Client: How does a binder grip a site made largely of strands, where backbone groups need hydrogen-bond partners and greasy side chains sit among charged ones? The target is the bacterial IS66 family insertion sequence element accessory protein TnpB.

Target sequence: MIKLKDVKTVYFATGYTDLRKSIDGLSLIVKKQFDLDPFSNNLFVFCNKSRQILKILHWDYNGFWIYKKRLESGKFNYLKVNRRLQVHL

Starting minibinder: GYEIDALFEDDDVKVYISYEFDEDAKYVKEIGEPRVSVYNEETDSYEEVIPSKVIRTVDSDETIHYKLYYDDGSLIWEQNLKIVILPQ

Structure prediction before any mutation:
Amino acid sequence: MIKLKDVKTVYFATGYTDLRKSIDGLSLIVKKQFDLDPFSNNLFVFCNKSRQILKILHWDYNGFWIYKKRLESGKFNYLKVNRRLQVHL
Amino acid sequence: GYEIDALFEDDDVKVYISYEFDEDAKYVKEIGEPRVSVYNEETDSYEEVIPSKVIRTVDSDETIHYKLYYDDGSLIWEQNLKIVILPQ
Repeated sequence: MIKLKDVKTVYFATGYTDLRKSIDGLSLIVKKQFDLDPFSNNLFVFCNKSRQILKILHWDYNGFWIYKKRLESGKFNYLKVNRRLQVHL
Repeated sequence: GYEIDALFEDDDVKVYISYEFDEDAKYVKEIGEPRVSVYNEETDSYEEVIPSKVIRTVDSDETIHYKLYYDDGSLIWEQNLKIVILPQ
């Protein structure tokens, strides 16, 4: 029996997002601002204005997950030209 | 362009792939080869593995398909992946 992994799209939102939003607020951004289906087993990546917090919204069959990383020092190089952004997927 | 170091973690396998994107969001390309580490229970550590075979294909919808194999033909890791930069 061969098992294949589902296709996973990782979407990076340009600009900065108010990450005080909950799951419902981030899902609404996905649906309303990007015209995408938040219930799609895909990853949606957002970064806040201070670039200290990165959140990933993920639907996995029956629930939403938010994976959050907060830098205690420094800032994410979030979509900065010629700078590397490290992302755990 | 934008650059992303992606870490994929699945059970006992870590795969690092570096990507570069066009600033106009019209291509994704990989920088270098995938770097693979596999957890070894006997040493309680991740150890680098050089795949014997790397199959990487890209569909017309820009989905990237990865299959990495040991030299005995068994699968190390596979992933179907698409990366999208959403415009403002």

Consultant: Binder strand 1 pairs with the target backbone around L85 to L89, and strand 8 pairs with target K8 to F12. All structures and binding effects here are computed, not measured.

Client: Take the binder mutant A6L+F8Y+E30D.

Consultant: In strand 1, A6 grazes target V87 and L89, and F8 rests on L89; E30, in strand 3, has no stable contact. Predicted binding is stronger, making this the current lead. L6 packs against target V87 and L89, Y8 moves to target L4, and binder L81 gains contacts, though D10 loses its salt bridge. Leucine plausibly fills the nonpolar space better, but no substitution is isolated.

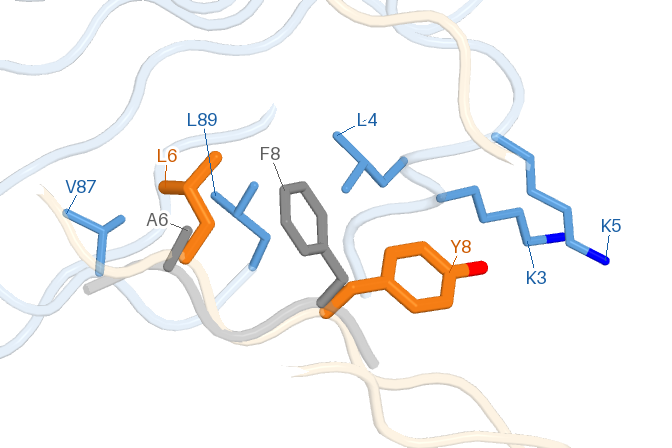
F8Y and A6L near target L4, V87 and L89, with old side chains gray, new ones orange and target residues blue. Dashes in these pictures mark polar contacts in a single prediction; the discussion ignores those that don't recur across predictions.

Client: What about Y2T+W77Y?

Consultant: Y2, in strand 1, lies against target L79, K80 and V81; W77, in strand 8, lacks a steady partner. Predicted binding is much weaker, with no reliable pose. Losing the ring at position 2 is a likely cause, though W77Y may contribute.

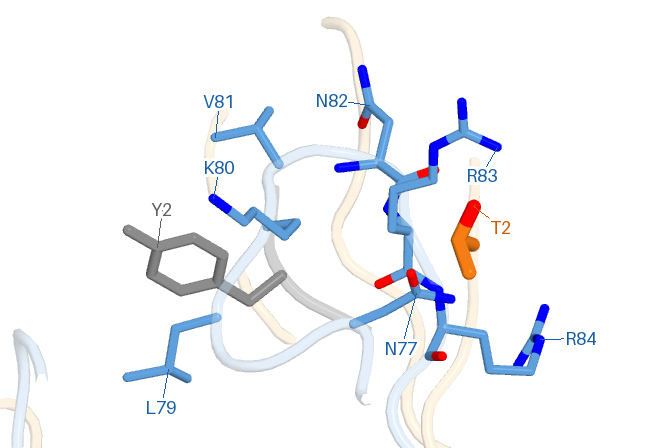
Y2T overlaid on the earlier pose, near target L79, K80 and V81.

Client: And Y2H+I4W+L7R?

Consultant: Y2 has those same contacts, I4 touches target F12, and L7 meets target H88 while pairing with the neighboring backbone. The combination is computed to be highly unfavorable. No dependable pose emerges, so crowding by tryptophan is only one possible explanation.

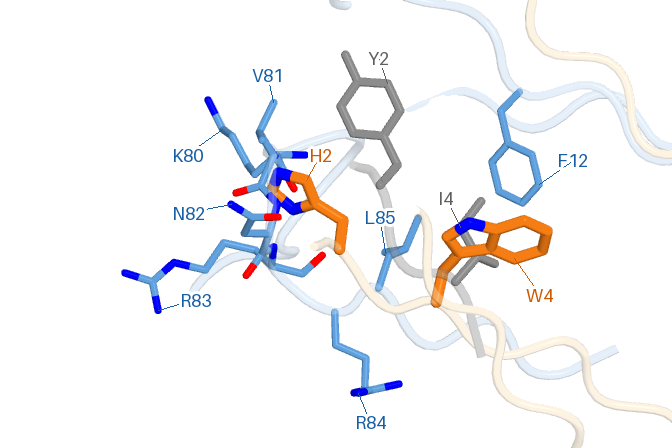
Y2H and I4W overlaid on the earlier pose, near target F12, V81 and L85.

Client: What does Y8F+K29G do?

Consultant: Y8 touches target L4; K29, in strand 3, makes no lasting contact. The modelled interaction gets stronger, and this becomes the current lead. The restored F8 reaches target L4 and L89, while binder Q79 hydrogen-bonds to the target L4 backbone. Dropping the hydroxyl may suit those leucines, but K29G could also matter.

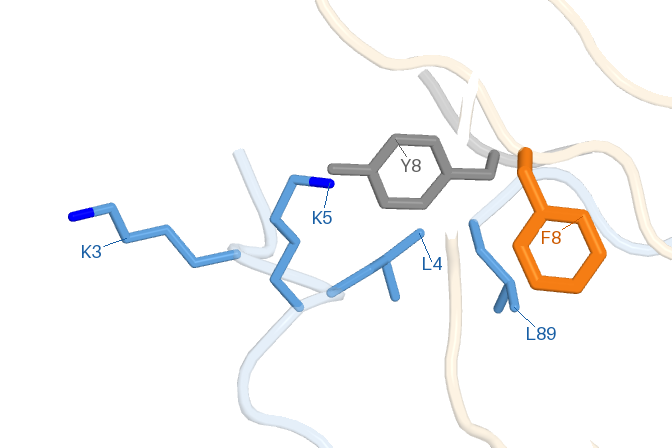
Y8F beside target L4 and L89.

Client: How about L7V+E78M+Q79M?

Consultant: L7 sits against target H88. In strand 8, Q79 engages target L4, and E78 has no regular partner. Predicted binding is essentially unchanged, so the current lead stays. V7 keeps the backbone pairing and adds target Q86; M79 touches target L4 without the hydrogen bond. Preserved pairing may explain the tolerance.

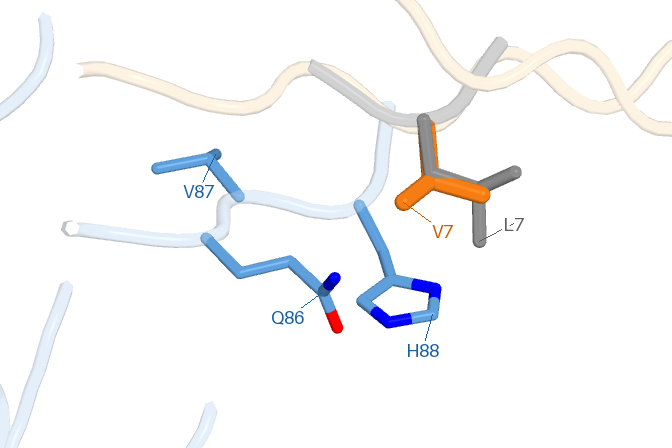
L7V beside target Q86, V87 and H88.

Client: And Y2R+I31V+Q88A?

Consultant: Y2 covers target L79 to V81. Of the loop residues, Q88 hydrogen-bonds to target T14, while I31 has no stable contact. This is predicted to impair binding. R2 bonds to the target L79 backbone but loses target K80, and A88 only brushes T14. Either loss could be responsible.

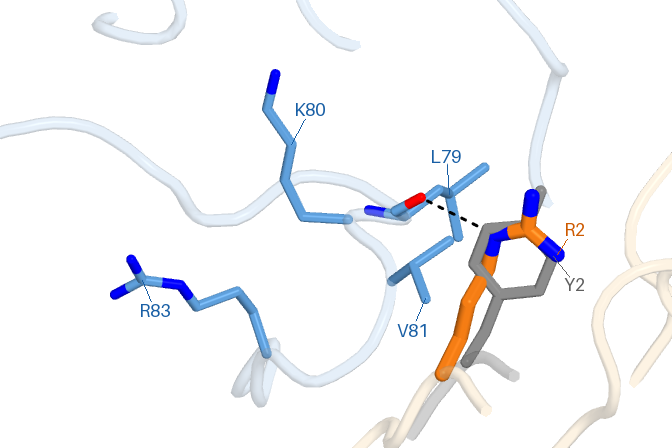
Y2R beside target L79, K80 and V81.

Client: What happens with D5Y+L6V?

Consultant: D5 forms a salt bridge with target R84, and L6 contacts target V87 and L89. The modelled interaction is about as strong, and neither substitution is kept. Y5 retains the packing and backbone pairing without the salt bridge, and V6 keeps target L89. New backbone pairing between binder E9 and target L89 may offset the losses.

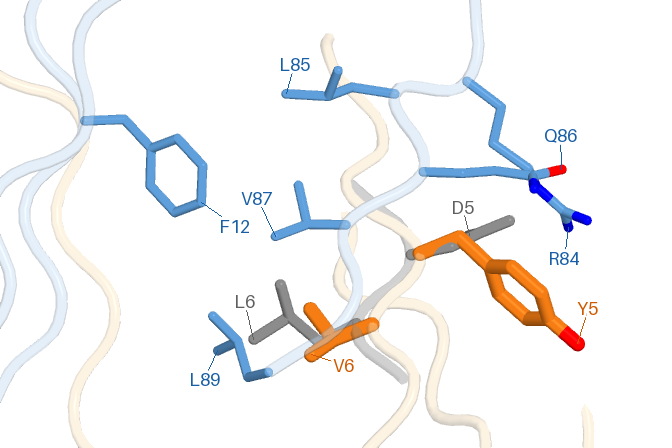
D5Y and L6V near target R84, Q86, V87 and L89.

Client: Consider E3D+I4V+I83F.

Consultant: E3 makes a salt bridge to target R84, while I4 and strand 8's I83 both touch target F12. Predicted binding is far weaker. D3 loses the bridge, V4 hardly reaches target F12, and F83 lies on target V10 instead. Shorter reach and altered packing probably both contribute.

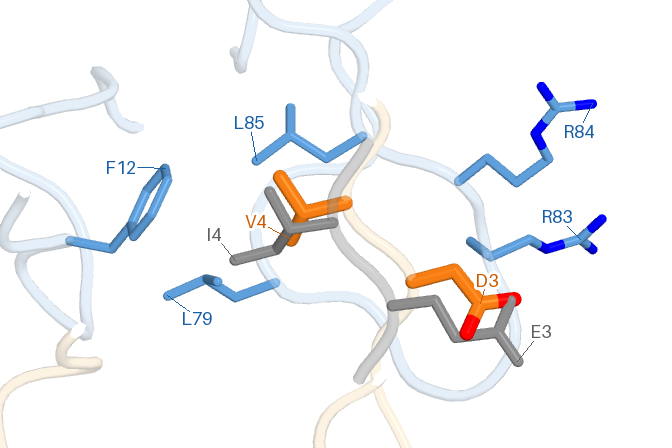
E3D and I4V near target F12, R84 and L85.

Client: What about V13I+I55T+Q79N?

Consultant: V13 and I55, in strands 2 and 6, lack persistent contacts; Q79 bonds to target L4. The computed effect is neutral, leaving the current lead in place. The shorter N79 loses that contact, which seems dispensable or compensated by added packing from binder L81 and Q88.

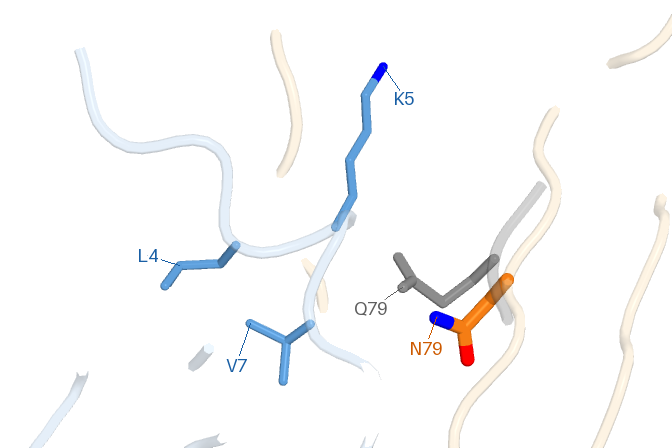
Q79N near target L4, K5 and V7.

Client: And L6R+V84T+Q88V?

Consultant: L6 packs against target V87 and L89, strand 8's V84 against target T9 and Y11, and Q88 bonds to target T14. The modelled interaction gets much weaker, with no trustworthy pose. Putting a charge and a hydroxyl into nonpolar contacts may be costly, since polar groups resist losing their water.

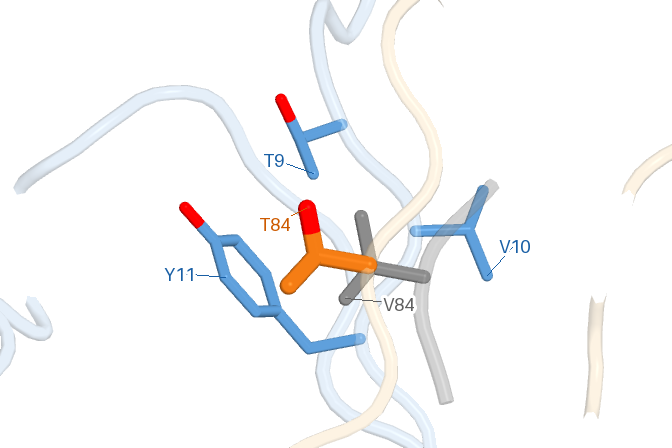
V84T beside target T9, V10 and Y11.

Client: What does Y46F do?

Consultant: Y46, in strand 5, has no steady contact with the target. The substitution is predicted to improve binding and joins the current lead. F46 has none either, but binder L81 gains target V7, K8 and T9, while Q79 releases target L4. The effect is presumably indirect; the contacts do not reveal how.

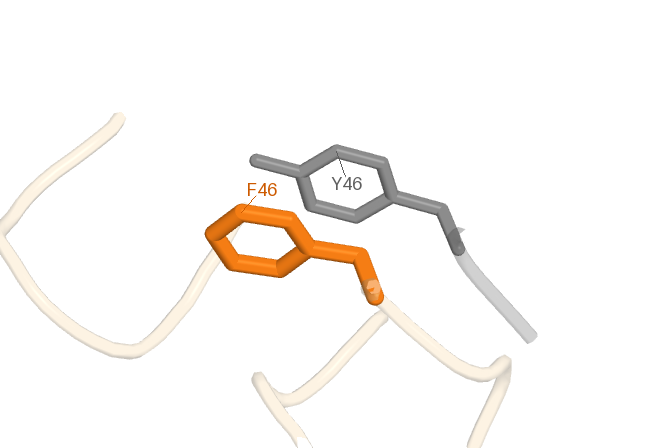
Y46F, with no target residue close enough to draw.

Client: How about E3D+E9N+D10E?

Consultant: Along strand 1, E3 touches target R84 and pairs with L85, E9 meets target M1 and hydrogen-bonds to H88, and D10 grazes M1. This mutant is computed to be strongly unfavorable. The binder shifts: D3 bonds to target N77, N9 loses target H88, and E10 forms a salt bridge with target K5. That bridge apparently cannot repay the lost alignment.

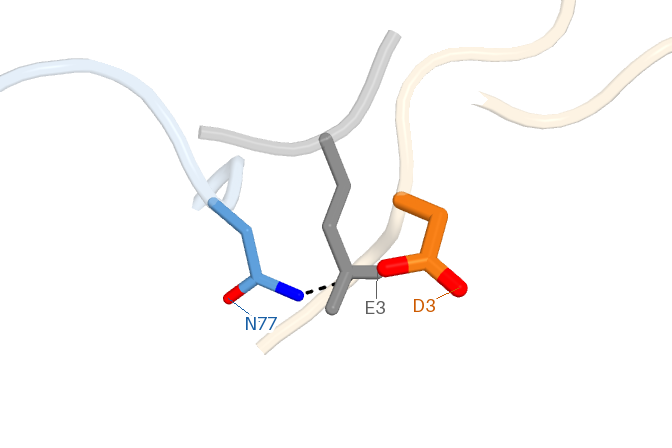
E3D near target N77, with the old binder overlaid on the new pose.

Client: And D10E+I83S+L86Q?

Consultant: D10 skims target M1, and I83 covers target V10 and F12. Loop residue L86 nestles among target Y11, F12, A13, F34 and L36. Predicted binding is far weaker, and the binder cannot be placed reliably. Polar side chains at 83 and 86 probably suit these hydrophobic surfaces poorly.

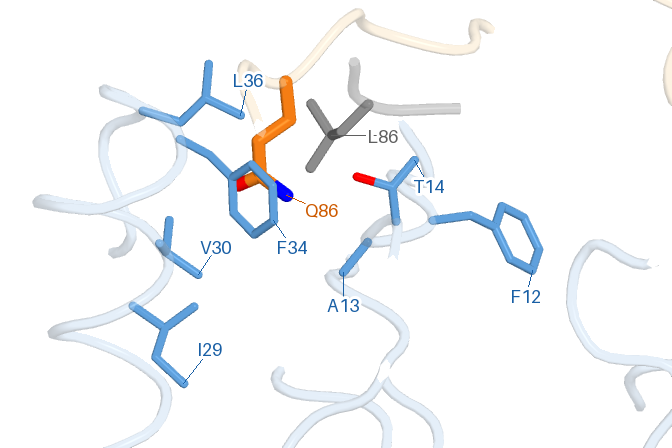
L86Q overlaid on the earlier pose, near target F12, F34 and L36.

Client: What happens with F8E+E9W+V84I?

Consultant: F8 touches target L89, E9 target M1 and H88, and V84 target T9 and Y11. This is predicted to impair binding severely. Without a credible pose the cause is uncertain; charge beside leucine and extra bulk at 9 or 84 are candidates.

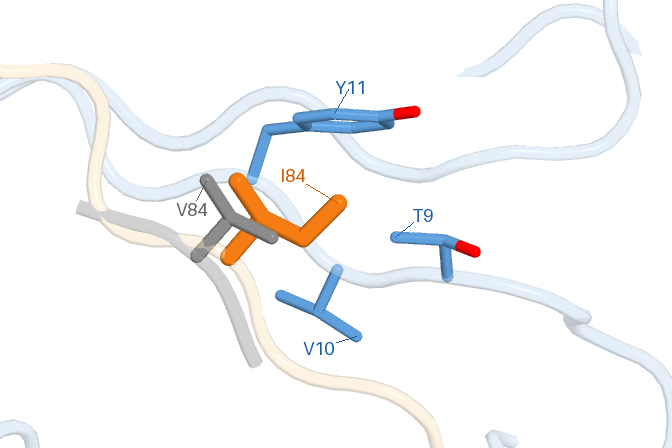
V84I beside target T9, V10 and Y11.

Client: What about I83M?

Consultant: I83 sits against target V10 and F12. The modelled interaction gets weaker. M83 loses target F12 and scarcely reaches V10. Hydrophobicity alone therefore seems insufficient: isoleucine's compact, branched shape probably fits better than flexible methionine.

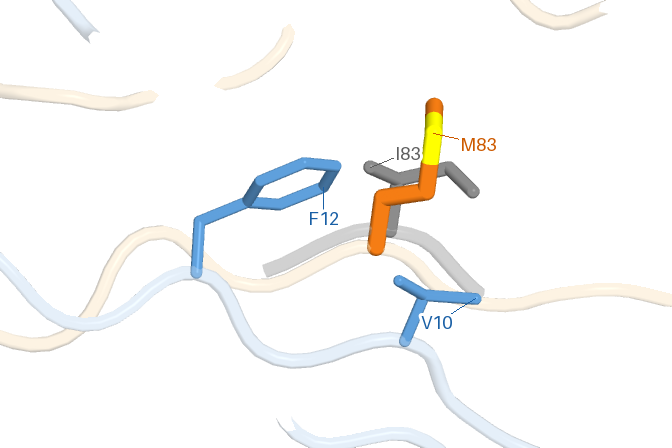
I83M beside target V10 and F12.

Client: And K82S+L86P?

Consultant: K82, in strand 8, pairs with target K8 and V10; L86 pairs with target F12 and fills the patch around F34. Predicted binding is much weaker. S82 now pairs with target V10 and F12, and P86 touches only target T14. Proline lacks a backbone NH, which may encourage this slip in register, though K82S could share the blame.

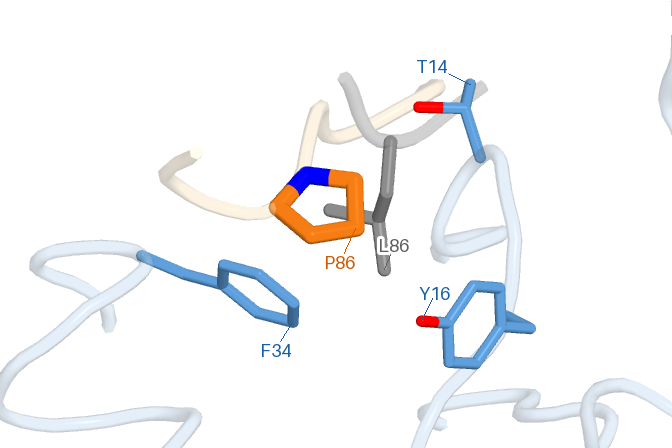
L86P near target T14, Y16 and F34, with the old binder overlaid on the new pose.

Client: Which design comes out best overall?

Consultant: The one carrying A6L+K29G+E30D+Y46F, with position 8 back to phenylalanine. Its predicted binding is far stronger than the starting design's, and its interface is modelled with confidence.

Final sequence: GYEIDLLFEDDDVKVYISYEFDEDAKYVGDIGEPRVSVYNEETDSFEEVIPSKVIRTVDSDETIHYKLYYDDGSLIWEQNLKIVILPQ

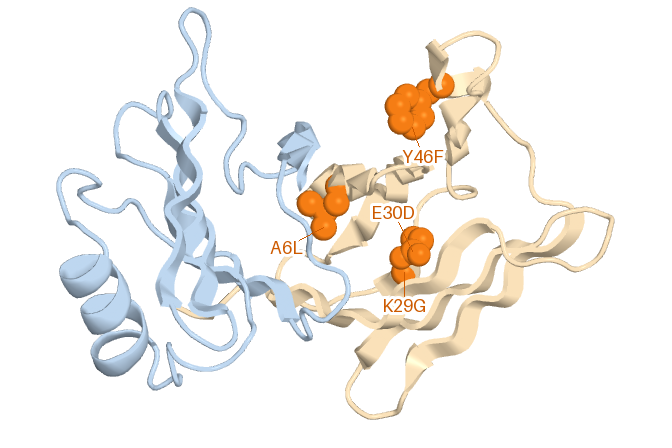
The final complex, with the target pale blue, the binder pale orange and side chains that differ from the start as orange spheres.

Client: So what does this target want from a binder?

Consultant: The predictions favor two strands held in register, with binder positions 3, 5 and 7 pairing with target L85, V87 and L89, and positions 82, 84 and 86 with target K8, V10 and F12. They favor well-fitted nonpolar side chains: I4 and I83 at target F12, L6 and F8 at target L89, L81 and V84 near target T9, and L86 at target F34 and L36. Aromatic Y2 appears to suit target L79 to V81, as glutamates at 3 and 9 suit target R84 and H88. Binder positions 5, 7 and 79 tolerate some change.

They argue against polar replacements at the hydrophobic contacts, reshaping position 83, and proline where the backbone must donate a hydrogen bond. Among these interface preferences, only that at 83 is isolated by a single substitution; the rest are inferred from combined mutants and modelled contacts.